# Editing a minibinder against a carboxymuconolactone decarboxylase family protein

The starting design is a 69-residue minibinder, and its target is a carboxymuconolactone decarboxylase family protein from Hyphomicrobiales. Every structure and change in binding described here is predicted, not measured.

Target: MTDEQQAVCEEVLAGPRSRLPAPLRAWLFRPELARRGQSLGAYARYGTCLAPHLSELAILVTARFWGSEYEWHAHKTEALKAGVPPAAIDAIEADAVPDLEDQQSRCVHDLVRELYASRTLSEESYRRGEAILGRDGMIDLVAIAGYYSFVAMTLNVFDIGVPEGAERPFGRGKARAEAL

Starting design: QRRAALSDAEVDEVDRKIAEAFKERYGEDPAEALKRIAAADDDDDDDDDKNGYLIFNIALQVYLEQLQQ

Co-folded model of the target and the binder:
């Protein structure tokens, strides 16, 4: 590995720092919204009863549904760190059914996709989710999906795009929205 | 034509102002506070990302309070 290759690897591993989260590029024009959005974000990210790999899976399905390239890119990194299988991430990106061995992961993926497709859950899906995730897990799953939908809509409406040099899984524009 | 969102240059300036507000209140930059907390709490490295997020939110709150004055 050359010195130049080593420097690029170190820059990539340093990654985005704990700096201004992307939606604050718009939310800061409304300071009370920015404060409350970051408070809810801390809960959605670190305060739920769902394990990180479940939360990141739900976020990836959400980013895919809204076609938010920035949210997808940022949370693909976090999902890999949390142990979401790369093949499952690729399947979600392609709008295919991922092969998930973990029962809770399959449940999270299926519920979030149904929620976006139907704007609700069938009685059967709700009862399966409650049995697998519990009442608190179902509430937290909805909170995660809702919060990251809010983020995705903000990024999309205000053209807050993918960082320079980042992967572009969906492209931009109506074709992506129509595919969802 | 840019919609209503901070430019990269404006983000850099706001990030600086947020860090300055935190430093004025607490005597150190948010990054220095995070490093100090991580060094003092060697027993739980898993919380570094969480602590960074929470320290940023504290710094943001201080900055936003100054804007309301």

The binder's N-terminal loop lies along target R25, F29 and V157 to I160. Helix 1 meets target R19, L20 and R25, while helix 3 runs across a surface that includes target P21, L24, Q38 and Y46.

Each step edits the parent, the best design so far, and is compared with it. Residues belong to the binder unless marked as the target's.

## Charged contacts and their neighbors

Q: Step 1 combines R3K, V11L and K50R. R3 forms a salt bridge with target D159, hydrogen-bonds to the target V157 backbone and packs on target F158. V11 rests on target L20 and R25, and K50 on target Y46. Would the variant be predicted to lose grip?

A: Yes, by a large margin. No reliable pose emerges, so the cause cannot be traced. Even swaps that preserve charge or hydrophobicity alter length and shape.

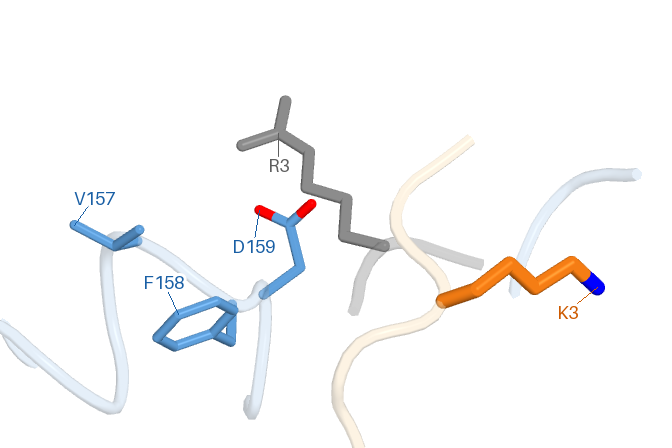
R3K beside target V157, F158 and D159, with the old side chain gray, the new one orange and the target's residues blue. Dashes in these pictures mark polar contacts in a single prediction; the description keeps to bonds found in a majority of the models.

Q: Step 2 makes D15N, K50W and L64E. D15 pairs with target R19 and hydrogen-bonds to the target L20 backbone, K50 touches target Y46, and L64 lies against target P31 and R35. Does the set hurt or help predicted binding?

A: It hurts badly, and the binder's placement becomes uncertain. All three edits change charge, and none can be blamed individually.

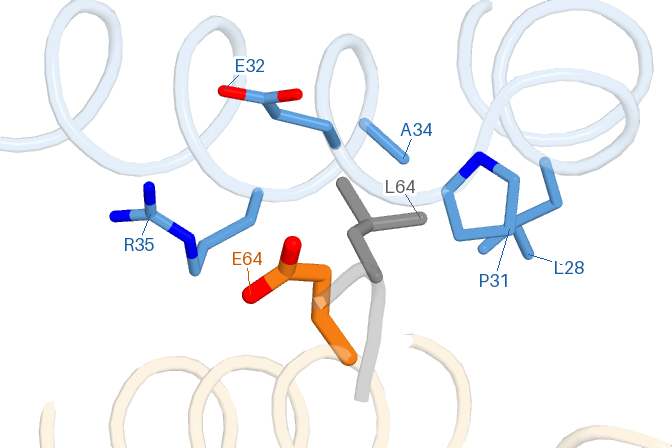
L64E near target P31, A34 and R35.

Q: Step 3 tries D8Q, where D8 forms a salt bridge with target R25. Is that a predicted gain or loss?

A: A large loss, with no dependable pose. Glutamine is neutral and longer, so the charge pair probably helps anchor the start of helix 1.

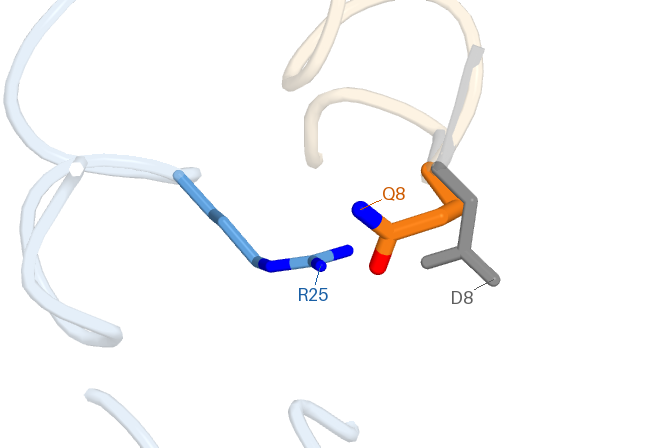
D8Q and target R25, with the variant laid onto the earlier design's pose.

## Helix 3 and the N-terminal loop

Q: Step 4 is Y53T. Y53 spreads over target G41, A42, R45 and Y46. Would the modelled grip loosen?

A: No, it stays about the same, and the parent is kept. T53 packs against target Y46 and hydrogen-bonds to it, while K35 gains a salt bridge with target E10. These polar contacts may offset the lost ring.

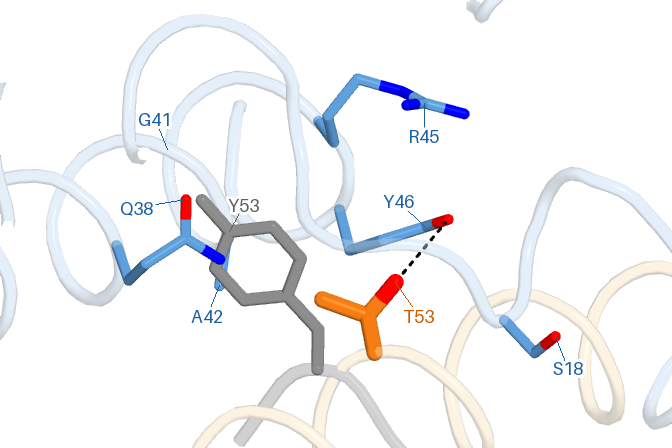
Y53T near target G41, A42, R45 and Y46.

Q: Step 5 makes R3Y, replacing the arginine that contacts target V157, F158 and D159. Does it hurt or help predicted binding?

A: It hurts. Y3 packs on target F29 and F158 but keeps neither the hydrogen bond nor the salt bridge. R2 takes over the pairing with target D159, while A4 leaves target F158 and L60 leaves target L24. Aromatic packing seems a poor substitute for arginine's polar contacts.

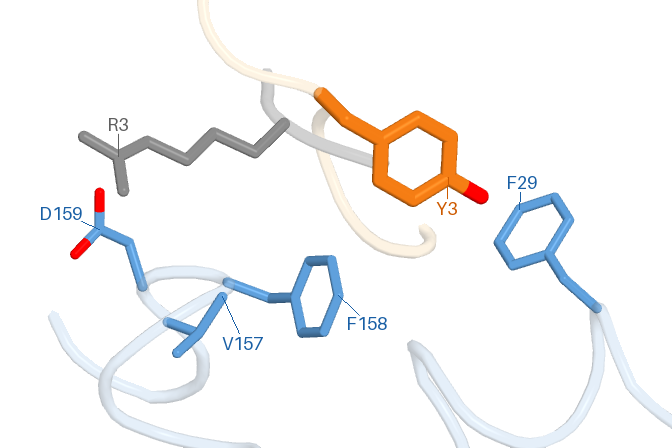
R3Y with target F29, V157, F158 and D159.

Q: Step 6 tests N57Y. N57 hydrogen-bonds to the backbone and side chain of target Q38. Is a gain or a loss expected?

A: Neither one, so the edit is not kept. Y57 has a backbone hydrogen bond with target Q38 and packs on target Q38 and A42. The pose shifts, pairing D12 with target R17 but breaking D49's hydrogen bond to target Y46. The changes appear to cancel.

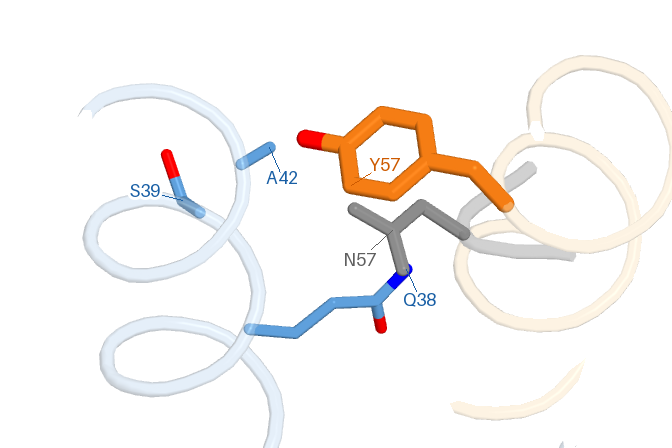
N57Y beside target Q38, S39 and A42.

Q: Step 7 is A4W, at an alanine that touches target F158. Would the variant lose grip in the prediction?

A: No, its grip is about unchanged, and the parent stands. W4 reaches target F29 as well as F158. There seems to be room for a large ring, but little reward.

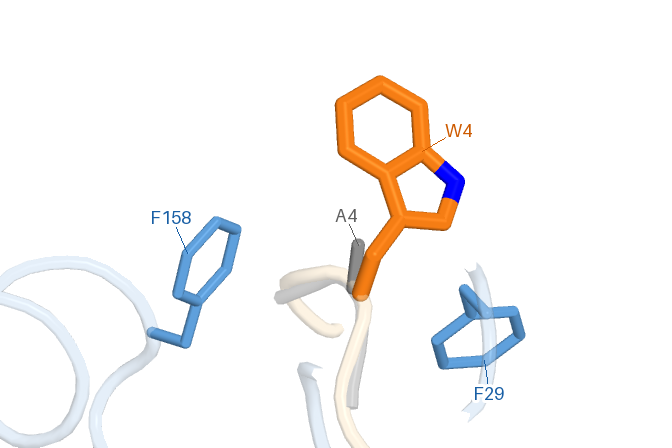
A4W with target F29 and F158.

Q: Step 8 combines A5I, Y53V and F56A. A5 sits against target R25 and I160, Y53 covers target G41, A42, R45 and Y46, and F56 meets target L20, P21 and L24. Do these hurt or help computed binding?

A: They hurt severely, leaving no trustworthy pose. Removing two rings from helix 3 could strip away too much packing, and isoleucine could crowd the loop, but the effects cannot be separated.

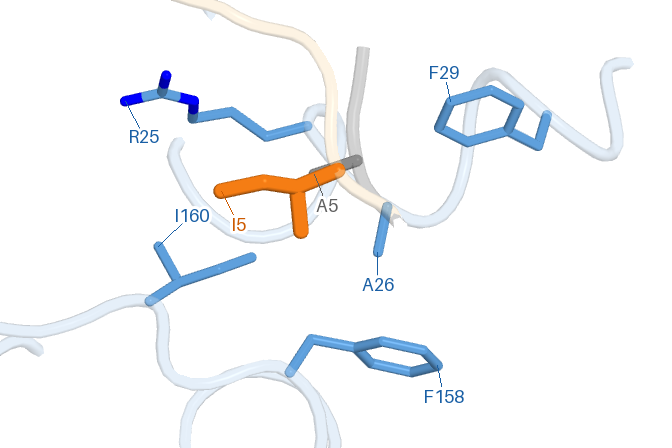
A5I among target R25, A26, F29, F158 and I160.

Q: Step 9 makes R3P, A5V and N57L. R3 contacts target V157 to D159, A5 touches target R25 and I160, and N57 hydrogen-bonds to target Q38. Is this a predicted gain or loss?

A: A loss. In a shifted pose, P3 has no lasting contact, V5 adds target A26 and F158, and L57 lies against target Y46. The extra packing may not repay the polar contacts given up at positions 3 and 57.

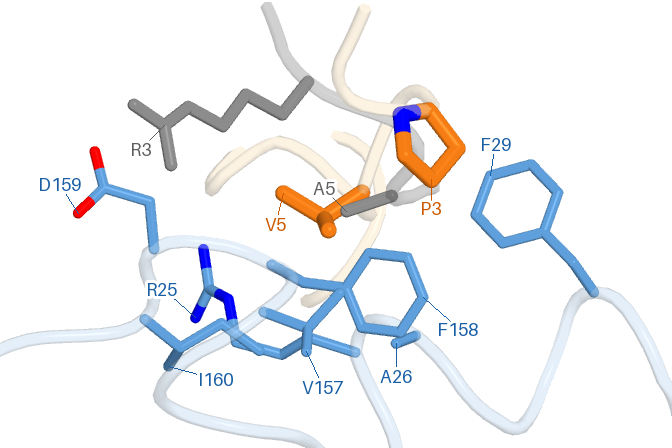
A5V and R3P near target R25, F29 and V157 to I160.

## Around target P21 and R25

Q: Step 10 tries L6P. L6 hydrogen-bonds to target R25 through its backbone and packs on target R25 and F29. Would the modelled grip loosen?

A: Yes, sharply, and no convincing pose remains. Proline lacks a backbone NH and restricts the chain's shape, so it probably disrupts the backbone pairing.

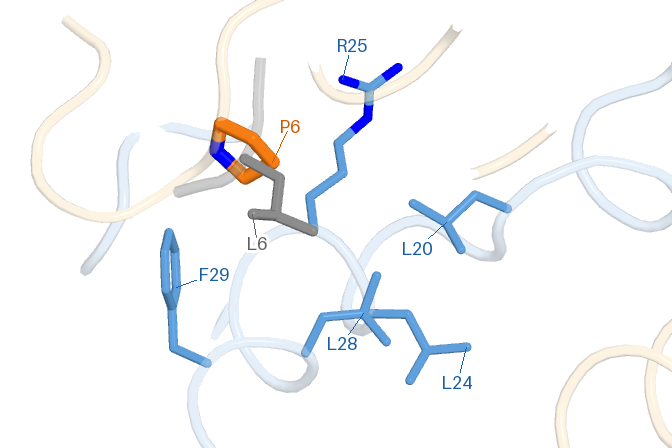
L6P near target L24, R25, L28 and F29.

Q: Step 11 makes L6F, at the same leucine against target R25 and F29. Does it hurt or help predicted binding?

A: It hurts, though less than proline. F6 keeps the hydrogen bonds and packing and adds target L28, so its own contacts do not explain the result. Farther away, D15 stops packing on target R19 and D49 loses its hydrogen bond to target Y46, perhaps because the ring nudges the binder.

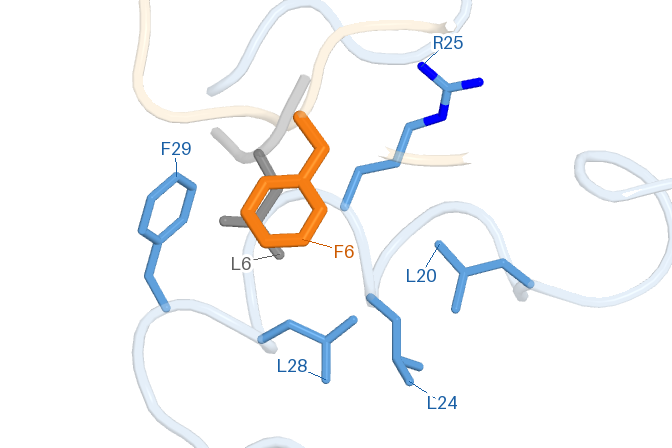
L6F near target L24, R25, L28 and F29.

Q: Step 12 is F56L. The phenylalanine rests on target L20, P21 and L24. Is a gain or a loss expected?

A: A loss. L56 touches target R19 and P21 but no longer reaches either leucine. Y53 and Q61 gain hydrogen bonds to the target, while D49 loses its own. The broad ring probably fills this hydrophobic patch better.

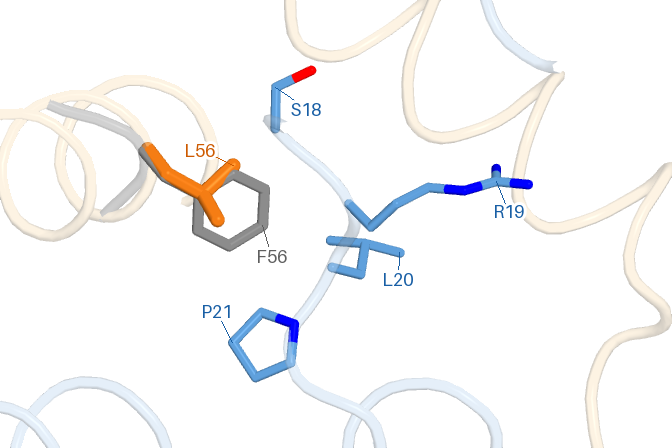
F56L near target R19, L20 and P21, with the old binder laid onto the new pose.

## Helix 1, the acidic stretch and the loop

Q: Step 13 tests D15M. D15 forms a salt bridge with target R19 and a hydrogen bond to the target L20 backbone. Would the variant be predicted to lose grip?

A: No, its grip tightens, and it becomes the parent. M15 packs on target P16, R19 and L20. Target R17 now meets D8 and V11 and forms a salt bridge with D12. A flexible nonpolar chain may suit this target loop better than a charge, which is costly to strip of water.

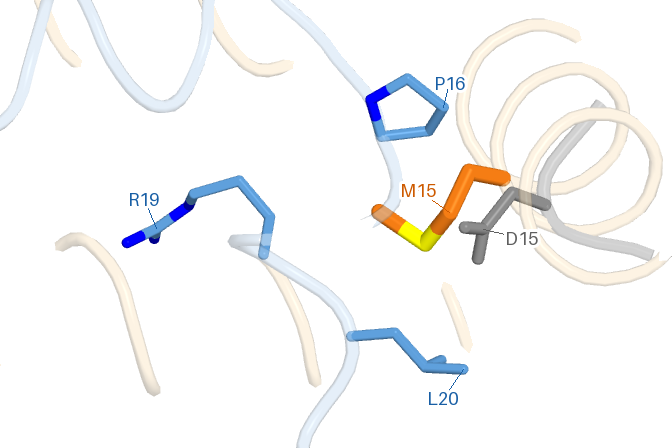
D15M with target P16, R19 and L20.

Q: Step 14 makes D49E. In the new parent, D49 has a backbone hydrogen bond with target Y46, pairs with target K81 and sits near the like charge of target E78. Does the edit hurt or help computed binding?

A: Neither, and it is dropped. E49 loses the hydrogen bond but keeps both charged neighbors, and N57 gains packing on target Q38. The preserved charge may explain why little changes.

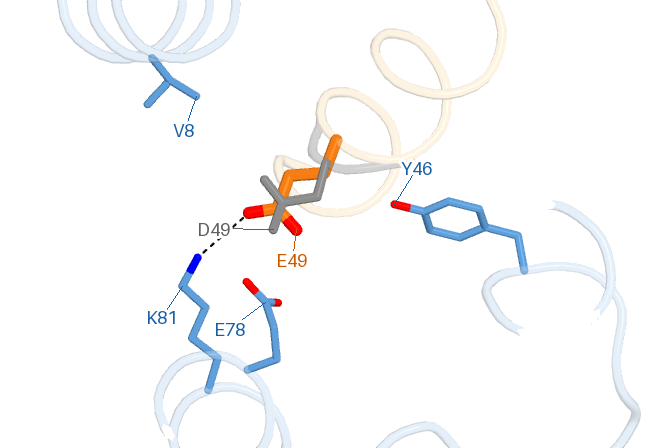
D49E among target Y46, E78 and K81.

Q: Step 15 tries R3P alone, with R3 still contacting target V157, F158 and D159. Is that a predicted gain or loss?

A: A loss. P3 makes no lasting contact, although R2 picks up the hydrogen bond to target V157. As with tyrosine, the neighboring arginine seems unable to replace R3 fully.

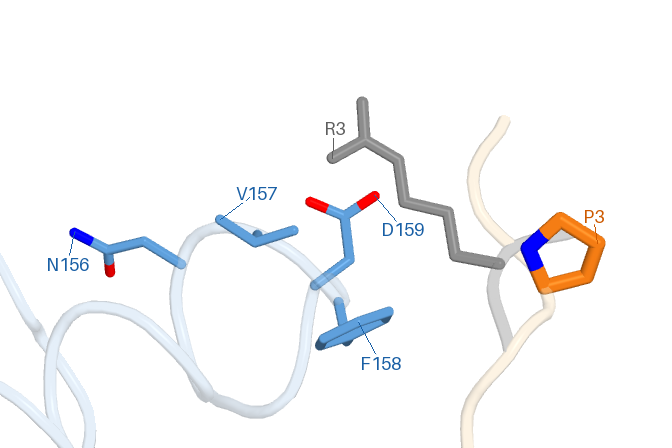
R3P near target N156, V157, F158 and D159.

Q: Step 16 combines A5D, S7E and V14M. A5 packs on target R25 and I160, S7 grazes target R25, and V14 grazes target L28. Would the modelled grip loosen?

A: Yes, greatly. D5 loses steady contact, E7 only brushes target F29, and M14 packs on target L28 and F29. The pose shifts, pulling R3 from its partners toward the like charge of target R25. The added acids may unseat the loop, though no edit is isolated.

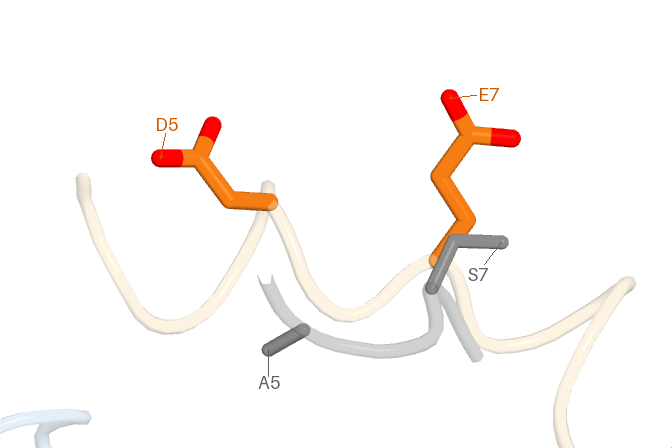
A5D and S7E, with the old binder laid onto the new pose and no target residue close enough to draw.

Q: Step 17 makes V11A, D48I and L54Y. V11 packs on target R17, L20 and R25, D48 has no lasting contact, and L54 just reaches target A42. Do these hurt or help predicted binding?

A: They help, and all three enter the parent. A11 keeps target L20 and R25, I48 packs on target Q5, V8 and C9, and Y54 settles on target A42. The pose shifts, bringing L34 against target L13, while L6 loses some of its hold on target R25. New packing on the target's first helix is a plausible reason, but the credit belongs to the set.

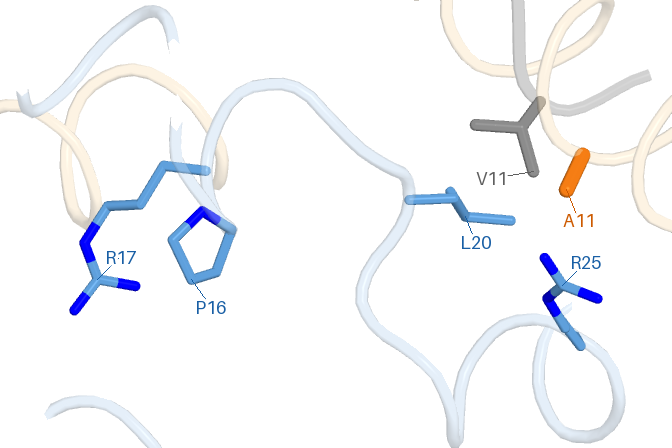
V11A near target P16, R17, L20 and R25.

Q: Step 18 is D45G. D45 packs on target V8 and lies near the like charge of target E4. Is a gain or a loss expected?

A: Neither one, and the parent is kept. G45 only skims target V8. Relief from repulsion may be offset by lost packing and glycine's poor support of helices.

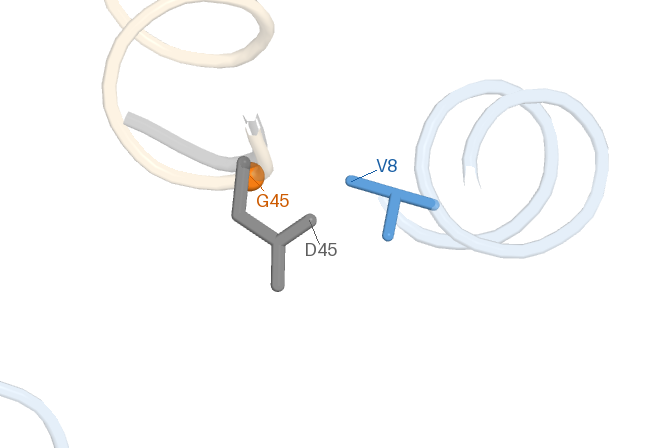
D45G beside target V8.

## The whole interface

The best design comes from step 17 and carries V11A, D15M, D48I and L54Y. Its predicted binding is far better than the start's, and its interface is modelled with confidence. Helix 2 now lies against target M1, Q5, C9, V12 and L13.

Final design: QRRAALSDAEADEVMRKIAEAFKERYGEDPAEALKRIAAADDDDDDDIDKNGYYIFNIALQVYLEQLQQ

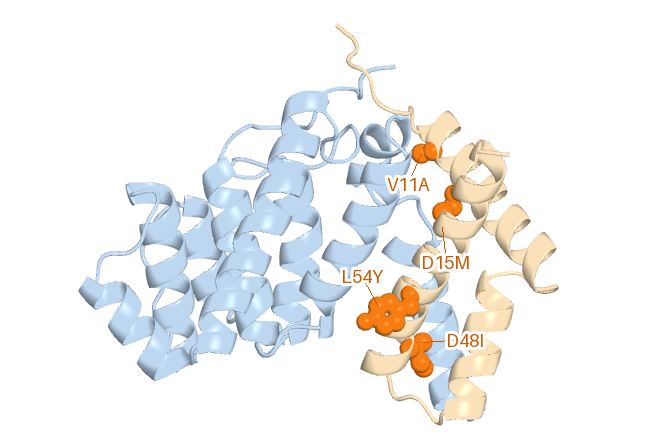
The final complex, with the target pale blue, the binder pale orange and side chains that differ from the start as orange spheres.

## What this target wants

At the binder's N-terminal end, the predictions favor arginine at 3 for target V157 to D159, leucine at 6 with its backbone free to pair with target R25, and aspartate at 8 for that same arginine. Methionine at 15 is preferred to aspartate against target R19 and L20.

On helix 3, they favor phenylalanine at 56 beside target P21 and L24. Isoleucine at 48, tyrosine at 54 and alanine at 11 are supported only as a group. Positions 4, 45, 49, 53 and 57 each tolerate the single edit tried, without benefit.

The predictions argue against proline at 3 or 6, aromatic rings at either, glutamine at 8 and leucine at 56. Acids at 5 and 7 are suspect, though tested only alongside another edit. Extra packing appears to count for little when it costs the loop its anchors.